User: The target is a PadR family transcriptional regulator from Halobacteria, possibly just one domain of it: MSGKWLRSGLRRDICVVVAGADEPTAQECKAALESRYDDRIEPKTFYGALDALTDAGYLDQWADGLHDRYRLTDAGKRTLREQYAWMRDILD

The starting design is a minibinder of 67 residues: SNLTPEEAAEDEAAALREYESLDPKFVELLQAAMREEGLDPNDPEGIIEWLGGVVEFVAMLEELVFQ

Modelled complex:
Amino acid sequence: MSGKWLRSGLRRDICVVVAGADEPTAQECKAALESRYDDRIEPKTFYGALDALTDAGYLDQWADGLHDRYRLTDAGKRTLREQYAWMRDILD
Amino acid sequence: SNLTPEEAAEDEAAALREYESLDPKFVELLQAAMREEGLDPNDPEGIIEWLGGVVEFVAMLEELVFQ
Repeated sequence: MSGKWLRSGLRRDICVVVAGADEPTAQECKAALESRYDDRIEPKTFYGALDALTDAGYLDQWADGLHDRYRLTDAGKRTLREQYAWMRDILD
Repeated sequence: SNLTPEEAAEDEAAALREYESLDPKFVELLQAAMREEGLDPNDPEGIIEWLGGVVEFVAMLEELVFQ
């Protein structure tokens, strides 16, 4: 029940956390998601998802001191809103 | 609000009934999304798990990003 949804849609859930935070680091994003899921995310899975989103053009990544920070690109914002509208329609 | 396990199951069952009434073209897109996430779209438990993830995604987005 509660654990079944934790691995579904990791990429879209990363986008939600990044959109809701103020340019988070990867560690801040991972911690926020693990808190929400009440479970750990395997590091290779999480960082792989971040890299995939960045490579696909949904996230911007830049160095801020010793850490990378992330934000949604315009494409990431559009995709997130389209996913939301589609899934809201399923649930209505 | 705090849902009992039975109330959560009823919400998921209602969402599953909505899924079954969807346009076949829309269902095809949904099934592709499930496979990308490693869920079997022909398994009722896979559909329920996916729908649970959808519910959480919508809730999280409305809570953290939208109002």

Where do they meet?

Model: All structures here, like all gains, losses and ties, are computed estimates and not measurements. The target's site is mostly helical. Val16, Ala19, Leu80, Tyr84, Trp86, Met87, Ile90 and Leu91 offer hydrophobic surface, while Arg12, Asp13, Arg36 and Arg88 supply charges. The binder's third helix covers much of this site, and its second helix lies against target Trp86 and Ile90.

Each variant is built from and compared with the incumbent, the best design so far, which is initially the starting one.

User: What does Met60Arg do to the binder?

Model: It is predicted to weaken binding. Met60, in the third helix, lies against target Asp13, Val16 and Arg36, and with arginine the model finds no reliable binding arrangement. Arginine could in principle pair with Asp13, but a positive charge beside Arg36 and the nonpolar Val16 may cost more.

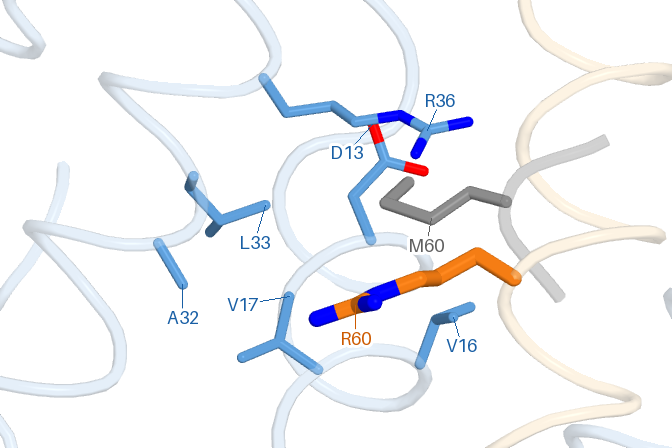
Met60Arg overlaid near target Asp13, Val16 and Arg36, with the old side chain gray, the new one orange and target residues blue. The close-ups each come from a single predicted structure, whose polar contacts are dashed; only those that persist from model to model count as bonds in the text.

User: What about Pro5Val with Phe26Trp?

Model: The pair is predicted to be neutral, so the incumbent stays. Position 5, in the first helix, makes no lasting target contact as either residue. In the second helix, Phe26 touches target Trp86 and Ile90, whereas tryptophan keeps only Trp86. A larger aromatic ring seems tolerable in this pairing.

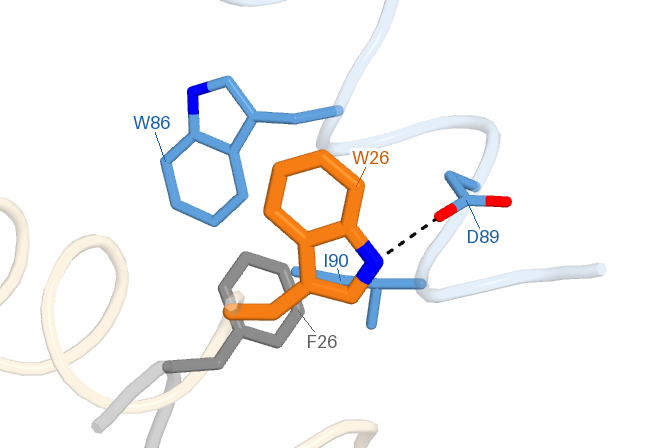
Phe26Trp beside target Trp86, Asp89 and Ile90.

User: And Val65Leu?

Model: This replacement is expected to reduce affinity. Val65, at the end of the third helix, rests on target Ala19, and the leucine variant cannot be placed with confidence. Both side chains are hydrophobic, so the likely difficulty is leucine's extra length or different branching.

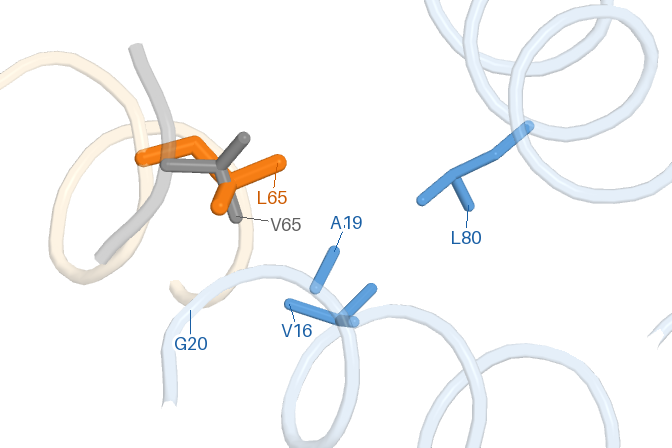
Val65Leu with target Val16, Ala19, Gly20 and Leu80.

User: How do Pro5Glu and Val54Phe fare together?

Model: By the model, this variant is less likely to bind, and its position on the target is uncertain. Pro5 has no steady partner, while Val54 in the third helix fits against target Met87 and Leu91. A phenyl ring could crowd that spot, though its effect cannot be separated from that of the new glutamate.

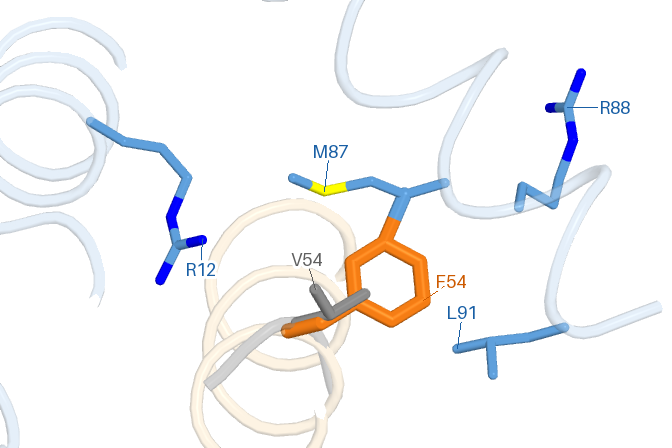
Val54Phe near target Met87, Arg88 and Leu91.

User: What happens with Leu30Ile and Met60Tyr?

Model: They are predicted to be deleterious. Leu30, in the second helix, contacts target Trp86, and Met60 reaches target Asp13, Val16 and Arg36; no dependable complex emerges once both change. A rigid ring may fit worse than flexible methionine, or isoleucine's branching may disturb the second helix.

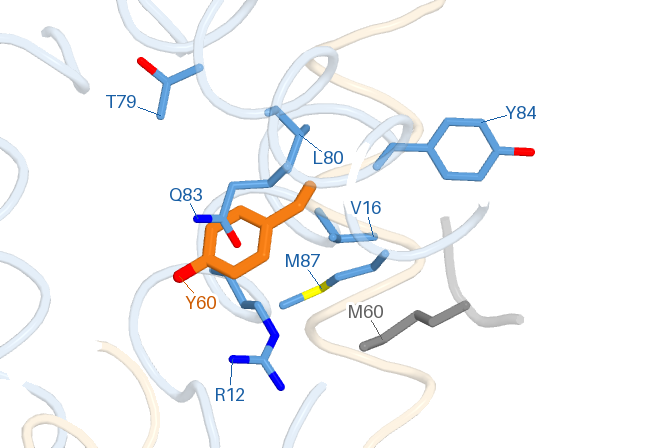
Met60Tyr in an overlay with target Arg12, Val16, Leu80 and Tyr84.

User: What about Glu49Leu plus Phe57Leu?

Model: Binding is predicted to weaken. Both sit in the third helix, where Glu49 touches target Lys4 and Phe57 nestles among target Arg12, Val16, Leu80, Gln83 and Met87. The variant has no trustworthy docking. Leucine plausibly fills the ring's space incompletely, but either replacement could contribute.

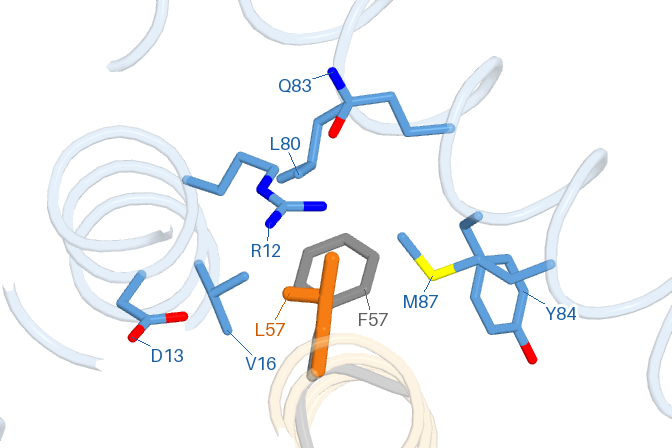
Phe57Leu among target Arg12, Val16, Leu80, Gln83 and Met87.

User: And Leu61Asn alone?

Model: It is predicted to be harmful. Leu61, in the third helix, meets target Val16, Leu80 and Tyr84, and with asparagine the binding mode becomes unclear. Burying a polar amide on this hydrophobic patch probably sacrifices hydrogen bonds to water without replacing them.

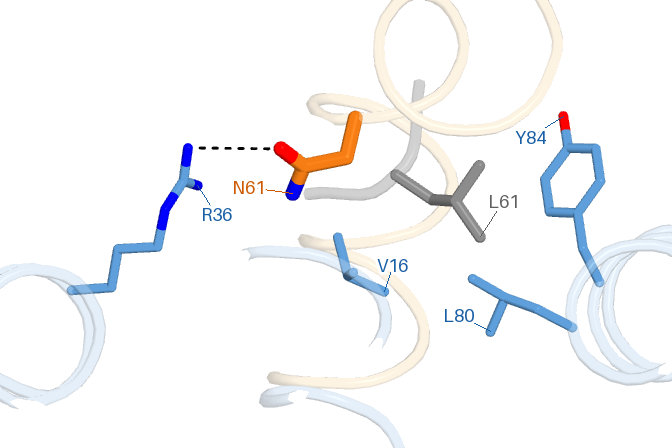
Leu61Asn with target Val16, Leu80 and Tyr84.

User: What if Phe26Trp comes with Glu36Gly?

Model: That combination is expected to reduce affinity. Phe26 contacts target Trp86 and Ile90, the binder's Glu36 has no steady target partner, and the variant finds no convincing placement. Since Phe26Trp is tolerated alongside Pro5Val, suspicion falls on glycine loosening the second helix, although no variant tests it alone.

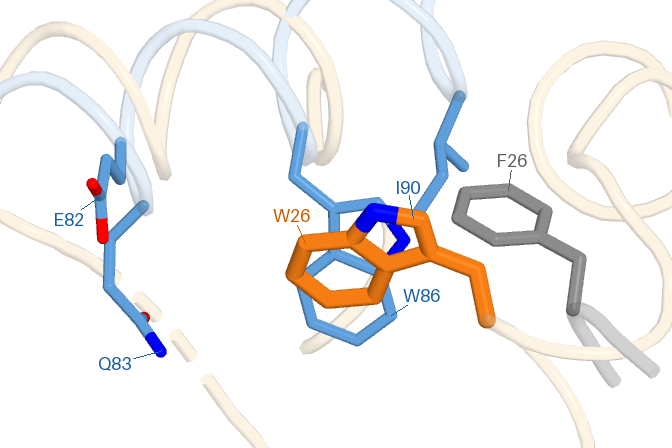
Phe26Trp overlaid near target Gln83, Trp86 and Ile90.

User: How does Met60Glu fare?

Model: The model makes it less likely to bind. Methionine's contacts with target Asp13, Val16 and Arg36 give way to no well-defined interface. Glutamate might attract Arg36 but repel Asp13. With both charges disfavored here, this mixed surface appears to prefer an uncharged, flexible side chain.

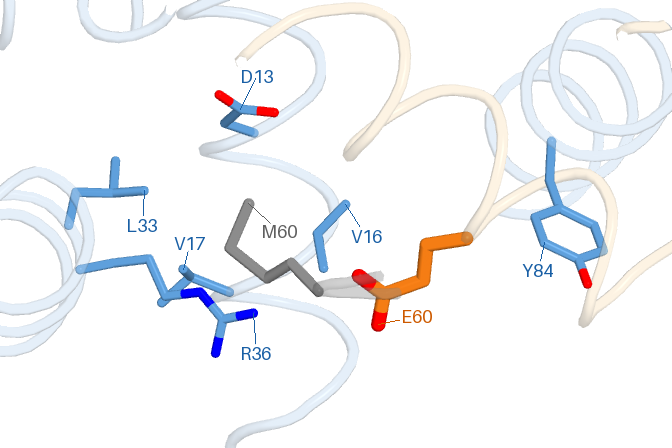
Met60Glu in an overlay with target Asp13, Val16, Leu33 and Arg36.

User: What does Leu64Val do?

Model: It is predicted to be deleterious. Leu64 only grazes target Val16 and Gly20, yet the valine variant cannot be reliably positioned. Such light contacts do not explain the result; valine's lower helix propensity may unsettle the end of the third helix.

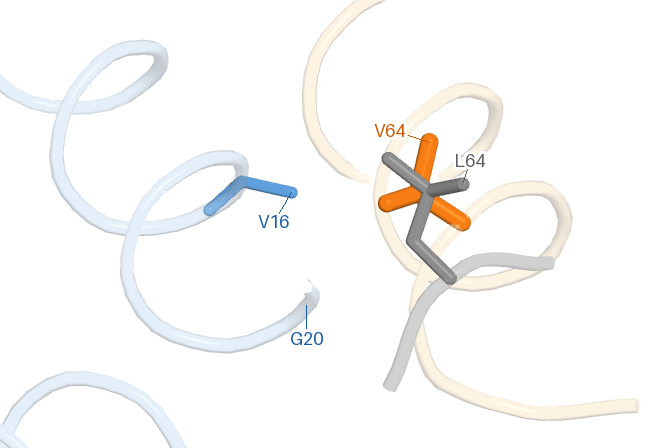
Leu64Val beside target Val16 and Gly20.

User: And Glu62Gln?

Model: Affinity is expected to fall. Glu62, in the third helix, lies against target Tyr84, hydrogen-bonds to it and forms a salt bridge with target Arg88. Glutamine leaves the complex uncertain. Because it keeps the size while removing the charge, the salt bridge is probably what matters.

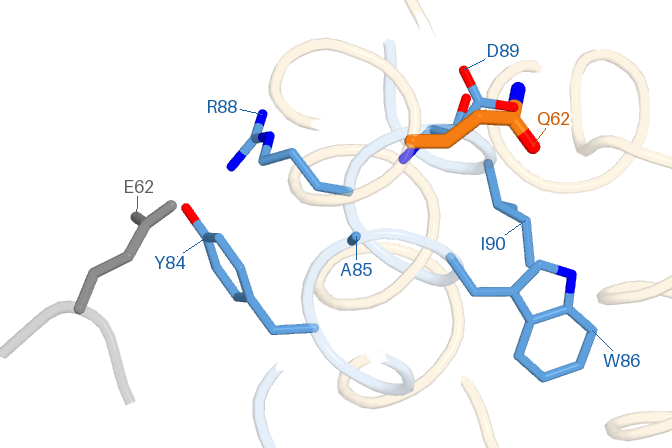
Glu62Gln overlaid near target Tyr84 and Arg88.

User: What about Leu29Phe?

Model: It is predicted to be harmless, with no advantage, and is not carried forward. Leu29, in the second helix, just brushes target Trp86, and phenylalanine makes fuller contact. However, binder Trp50 loses Trp86 and binder Glu49 loses target Lys4, so the changes may cancel.

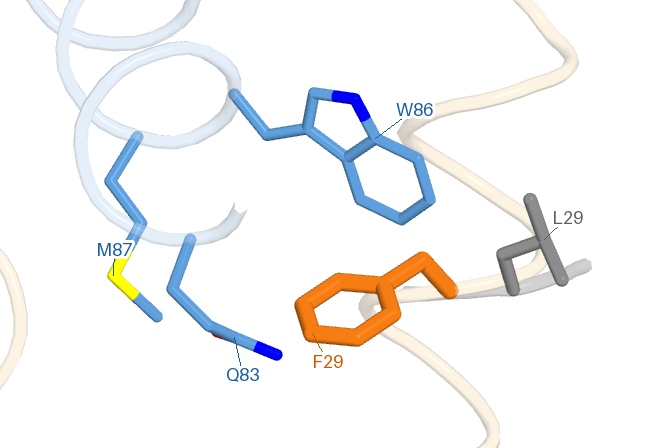
Leu29Phe with target Gln83, Trp86 and Met87.

User: How about Leu61Glu with Phe66Asp?

Model: Together they are predicted to weaken binding. Leu61 covers target Val16, Leu80 and Tyr84, and Phe66, in the loop after the third helix, also touches Tyr84. The model settles on no clear arrangement for the variant. Carboxylates probably suit this nonpolar surface poorly, though their separate effects are unknown.

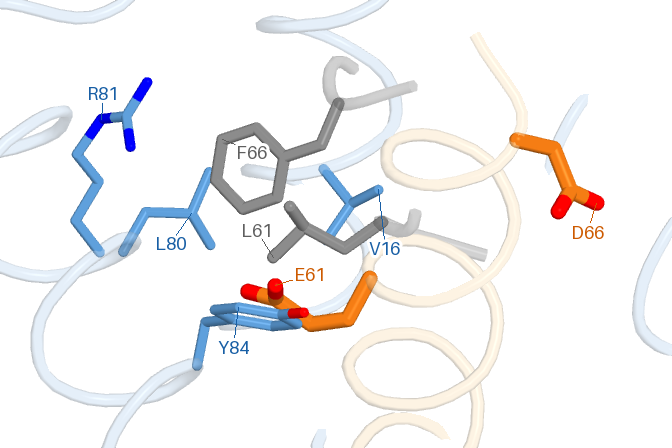
Leu61Glu and Phe66Asp overlaid near target Val16, Leu80, Arg81 and Tyr84.

User: And Ala15Leu with Phe57Met?

Model: This pair is predicted to be harmful. Ala15, in the first helix, has no consistent target contact, whereas Phe57 sits at the center of the site, and the variant's docking is unresolved. Both variants lacking that ring do worse, which suggests a need for its broad, flat shape, although each carries another replacement.

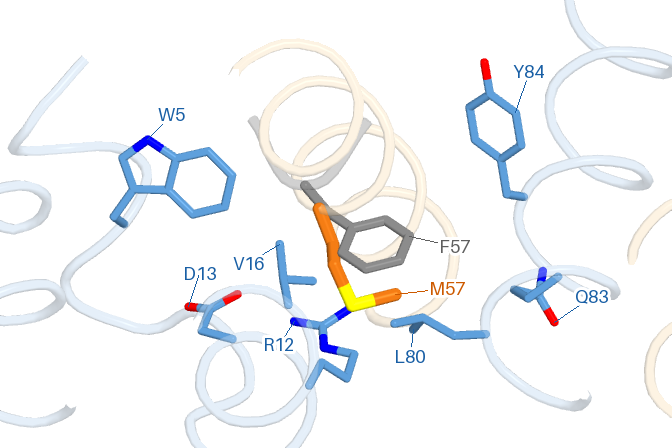
Phe57Met among target Arg12, Val16, Leu80 and Gln83.

User: What does Leu29Arg do?

Model: It is predicted to strengthen binding greatly, and this variant becomes the incumbent. Where leucine skims target Trp86, arginine hydrogen-bonds to the backbone of target Asp89 and Ile90. These lie near a helix's C-terminal end, where exposed carbonyl oxygens suit a long, positively charged donor, which plausibly explains the gain. Nearby, binder Ala33 gains contact with target Ile90 and binder Glu37 with target Trp86, while binder Trp50 loses Ile90.

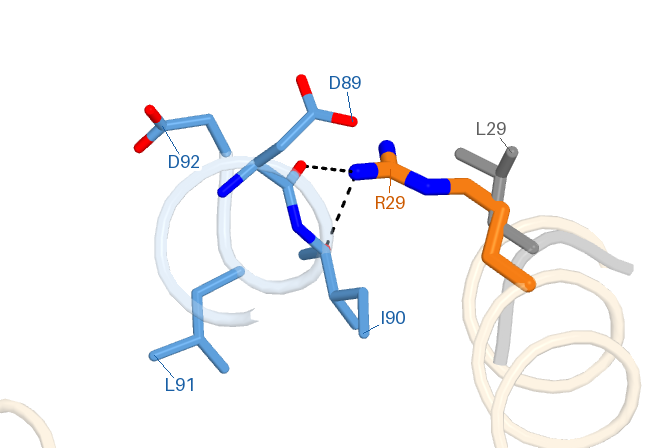
Leu29Arg in an overlay with target Asp89, Ile90, Leu91 and Asp92.

User: With Arg29 in place, what about Glu18Leu?

Model: It is expected to reduce affinity and is dropped. Neither residue at this first-helix position steadily touches the target, so the effect looks indirect. Binder Arg29 loses its hydrogen bond to target Ile90 and leans on target Trp86. Binder Ala33 also loses Ile90, binder Trp50 regains it, and binder Glu37 moves from Trp86 to target Ser8. The contacts do not show why this shift occurs.

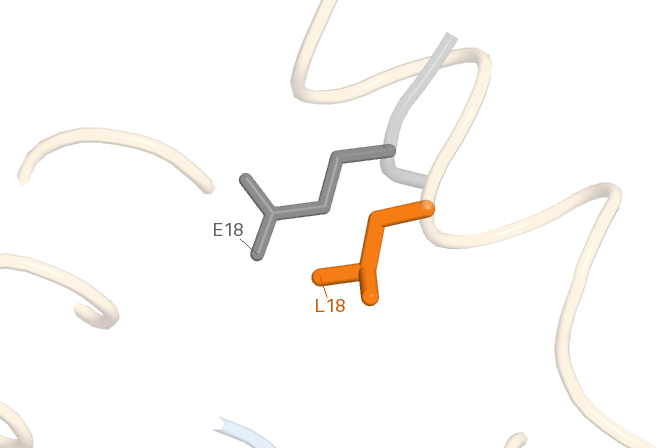
Glu18Leu in an overlay, with no target residue close enough to be drawn.

User: How do Ile48Leu and Met60Ser fare?

Model: They are predicted to be strongly deleterious. Ile48, in the third helix, hardly reaches target Met1, while Met60 in this incumbent lies against target Asp13 and Arg36. The variant yields no credible complex. Serine is probably too short and polar to stand in for methionine, consistent with the other losses at position 60, but Ile48Leu may share the blame.

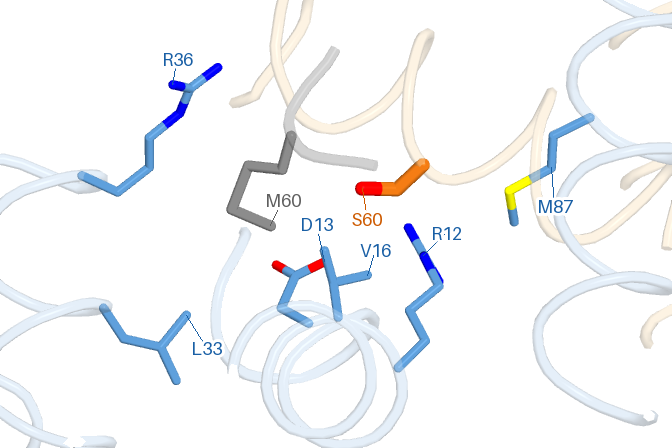
Met60Ser overlaid near target Asp13, Val16 and Arg36.

User: And Phe26Met?

Model: By the model, this variant is far less likely to bind. Phe26 contacts target Leu91 in the incumbent, and methionine touches target Ile90 instead. Binder Arg29 trades its Ile90 hydrogen bond for contact with target Trp86, while binder Ala33 loses Ile90 and binder Glu37 loses Trp86. An aromatic ring may help hold the second helix where Arg29 can reach the backbone.

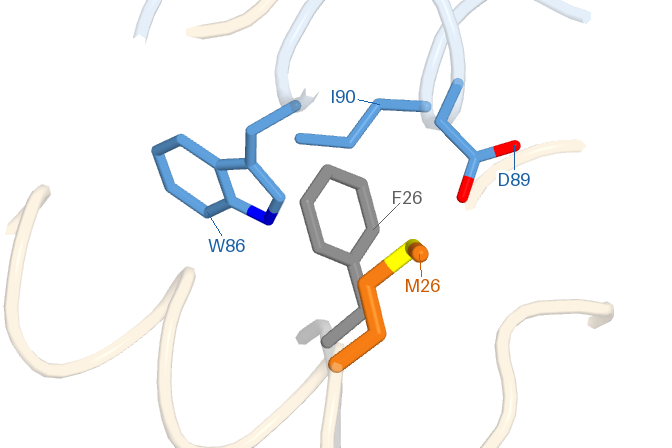
Phe26Met in an overlay with target Trp86, Asp89 and Ile90.

User: What about Leu61Ala with Phe66Leu?

Model: The pair is predicted to be beneficial, and both replacements enter the incumbent. Ala61 keeps leucine's contacts with target Val16 and Tyr84 but gives up Leu80, and Leu66 touches Tyr84 as phenylalanine does. Unlike the asparagine and acids tried at these positions, both stay nonpolar. Smaller side chains may let the helix seat more comfortably, but the contacts alone do not explain the gain, and neither replacement can be credited separately.

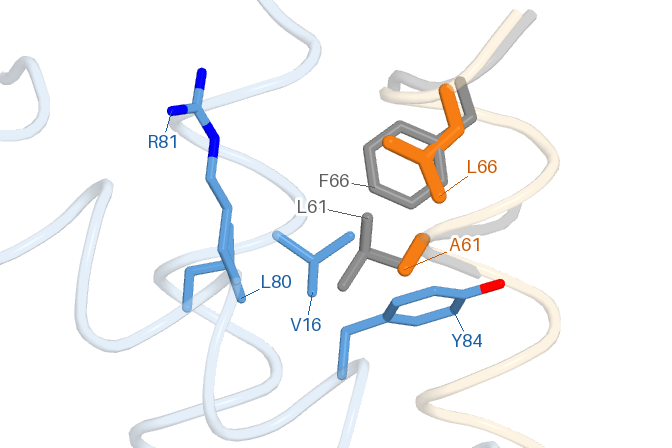
Leu61Ala and Phe66Leu with target Val16, Leu80, Arg81 and Tyr84.

User: Which design ranks best overall?

Model: The one carrying Leu29Arg, Leu61Ala and Phe66Leu. It is predicted to bind far better than the start, and its interface is modelled with confidence. Its sequence is: SNLTPEEAAEDEAAALREYESLDPKFVERLQAAMREEGLDPNDPEGIIEWLGGVVEFVAMAEELVLQ

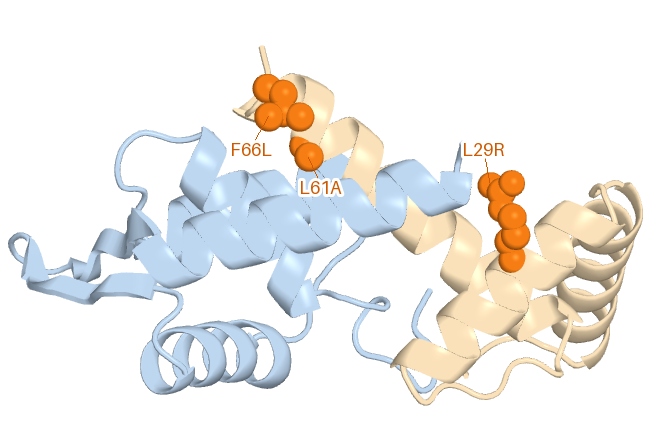
The whole complex, target pale blue and binder pale orange, with binder Arg29, Ala61 and Leu66 as orange spheres.

User: What does this target want from a binder?

Model: The predictions favor a closely fitted hydrophobic face on the binder's third helix. Aromatic Phe57 occupies the middle, Val54 and Val58 meet target Met87 and Leu91, and compact Val65 meets target Val16 and Ala19. Positions 61 and 66 do best with nonpolar residues against target Tyr84, with alanine and leucine the preferred pair. Position 60 favors flexible, uncharged methionine beside target Asp13 and Arg36. Acids border this face: binder Glu56 and Glu63 pair with target Arg36, and binder Glu62 with target Arg88.

On the second helix, the predictions favor an aromatic residue at 26 and arginine at 29, donating a hydrogen bond to the backbone of target Ile90, while binder Ala33 and the third helix's Trp50 cover target Trp86.

They disfavor either charge at 60, polar residues at 61, loss of the charge at 62, valine at 64 and leucine at 65. Paired replacements also caution, less firmly, against adding bulk at 54 or removing the ring at 57. Positions away from the target deserve care too, since replacing binder Glu18 with leucine is enough to reduce predicted affinity.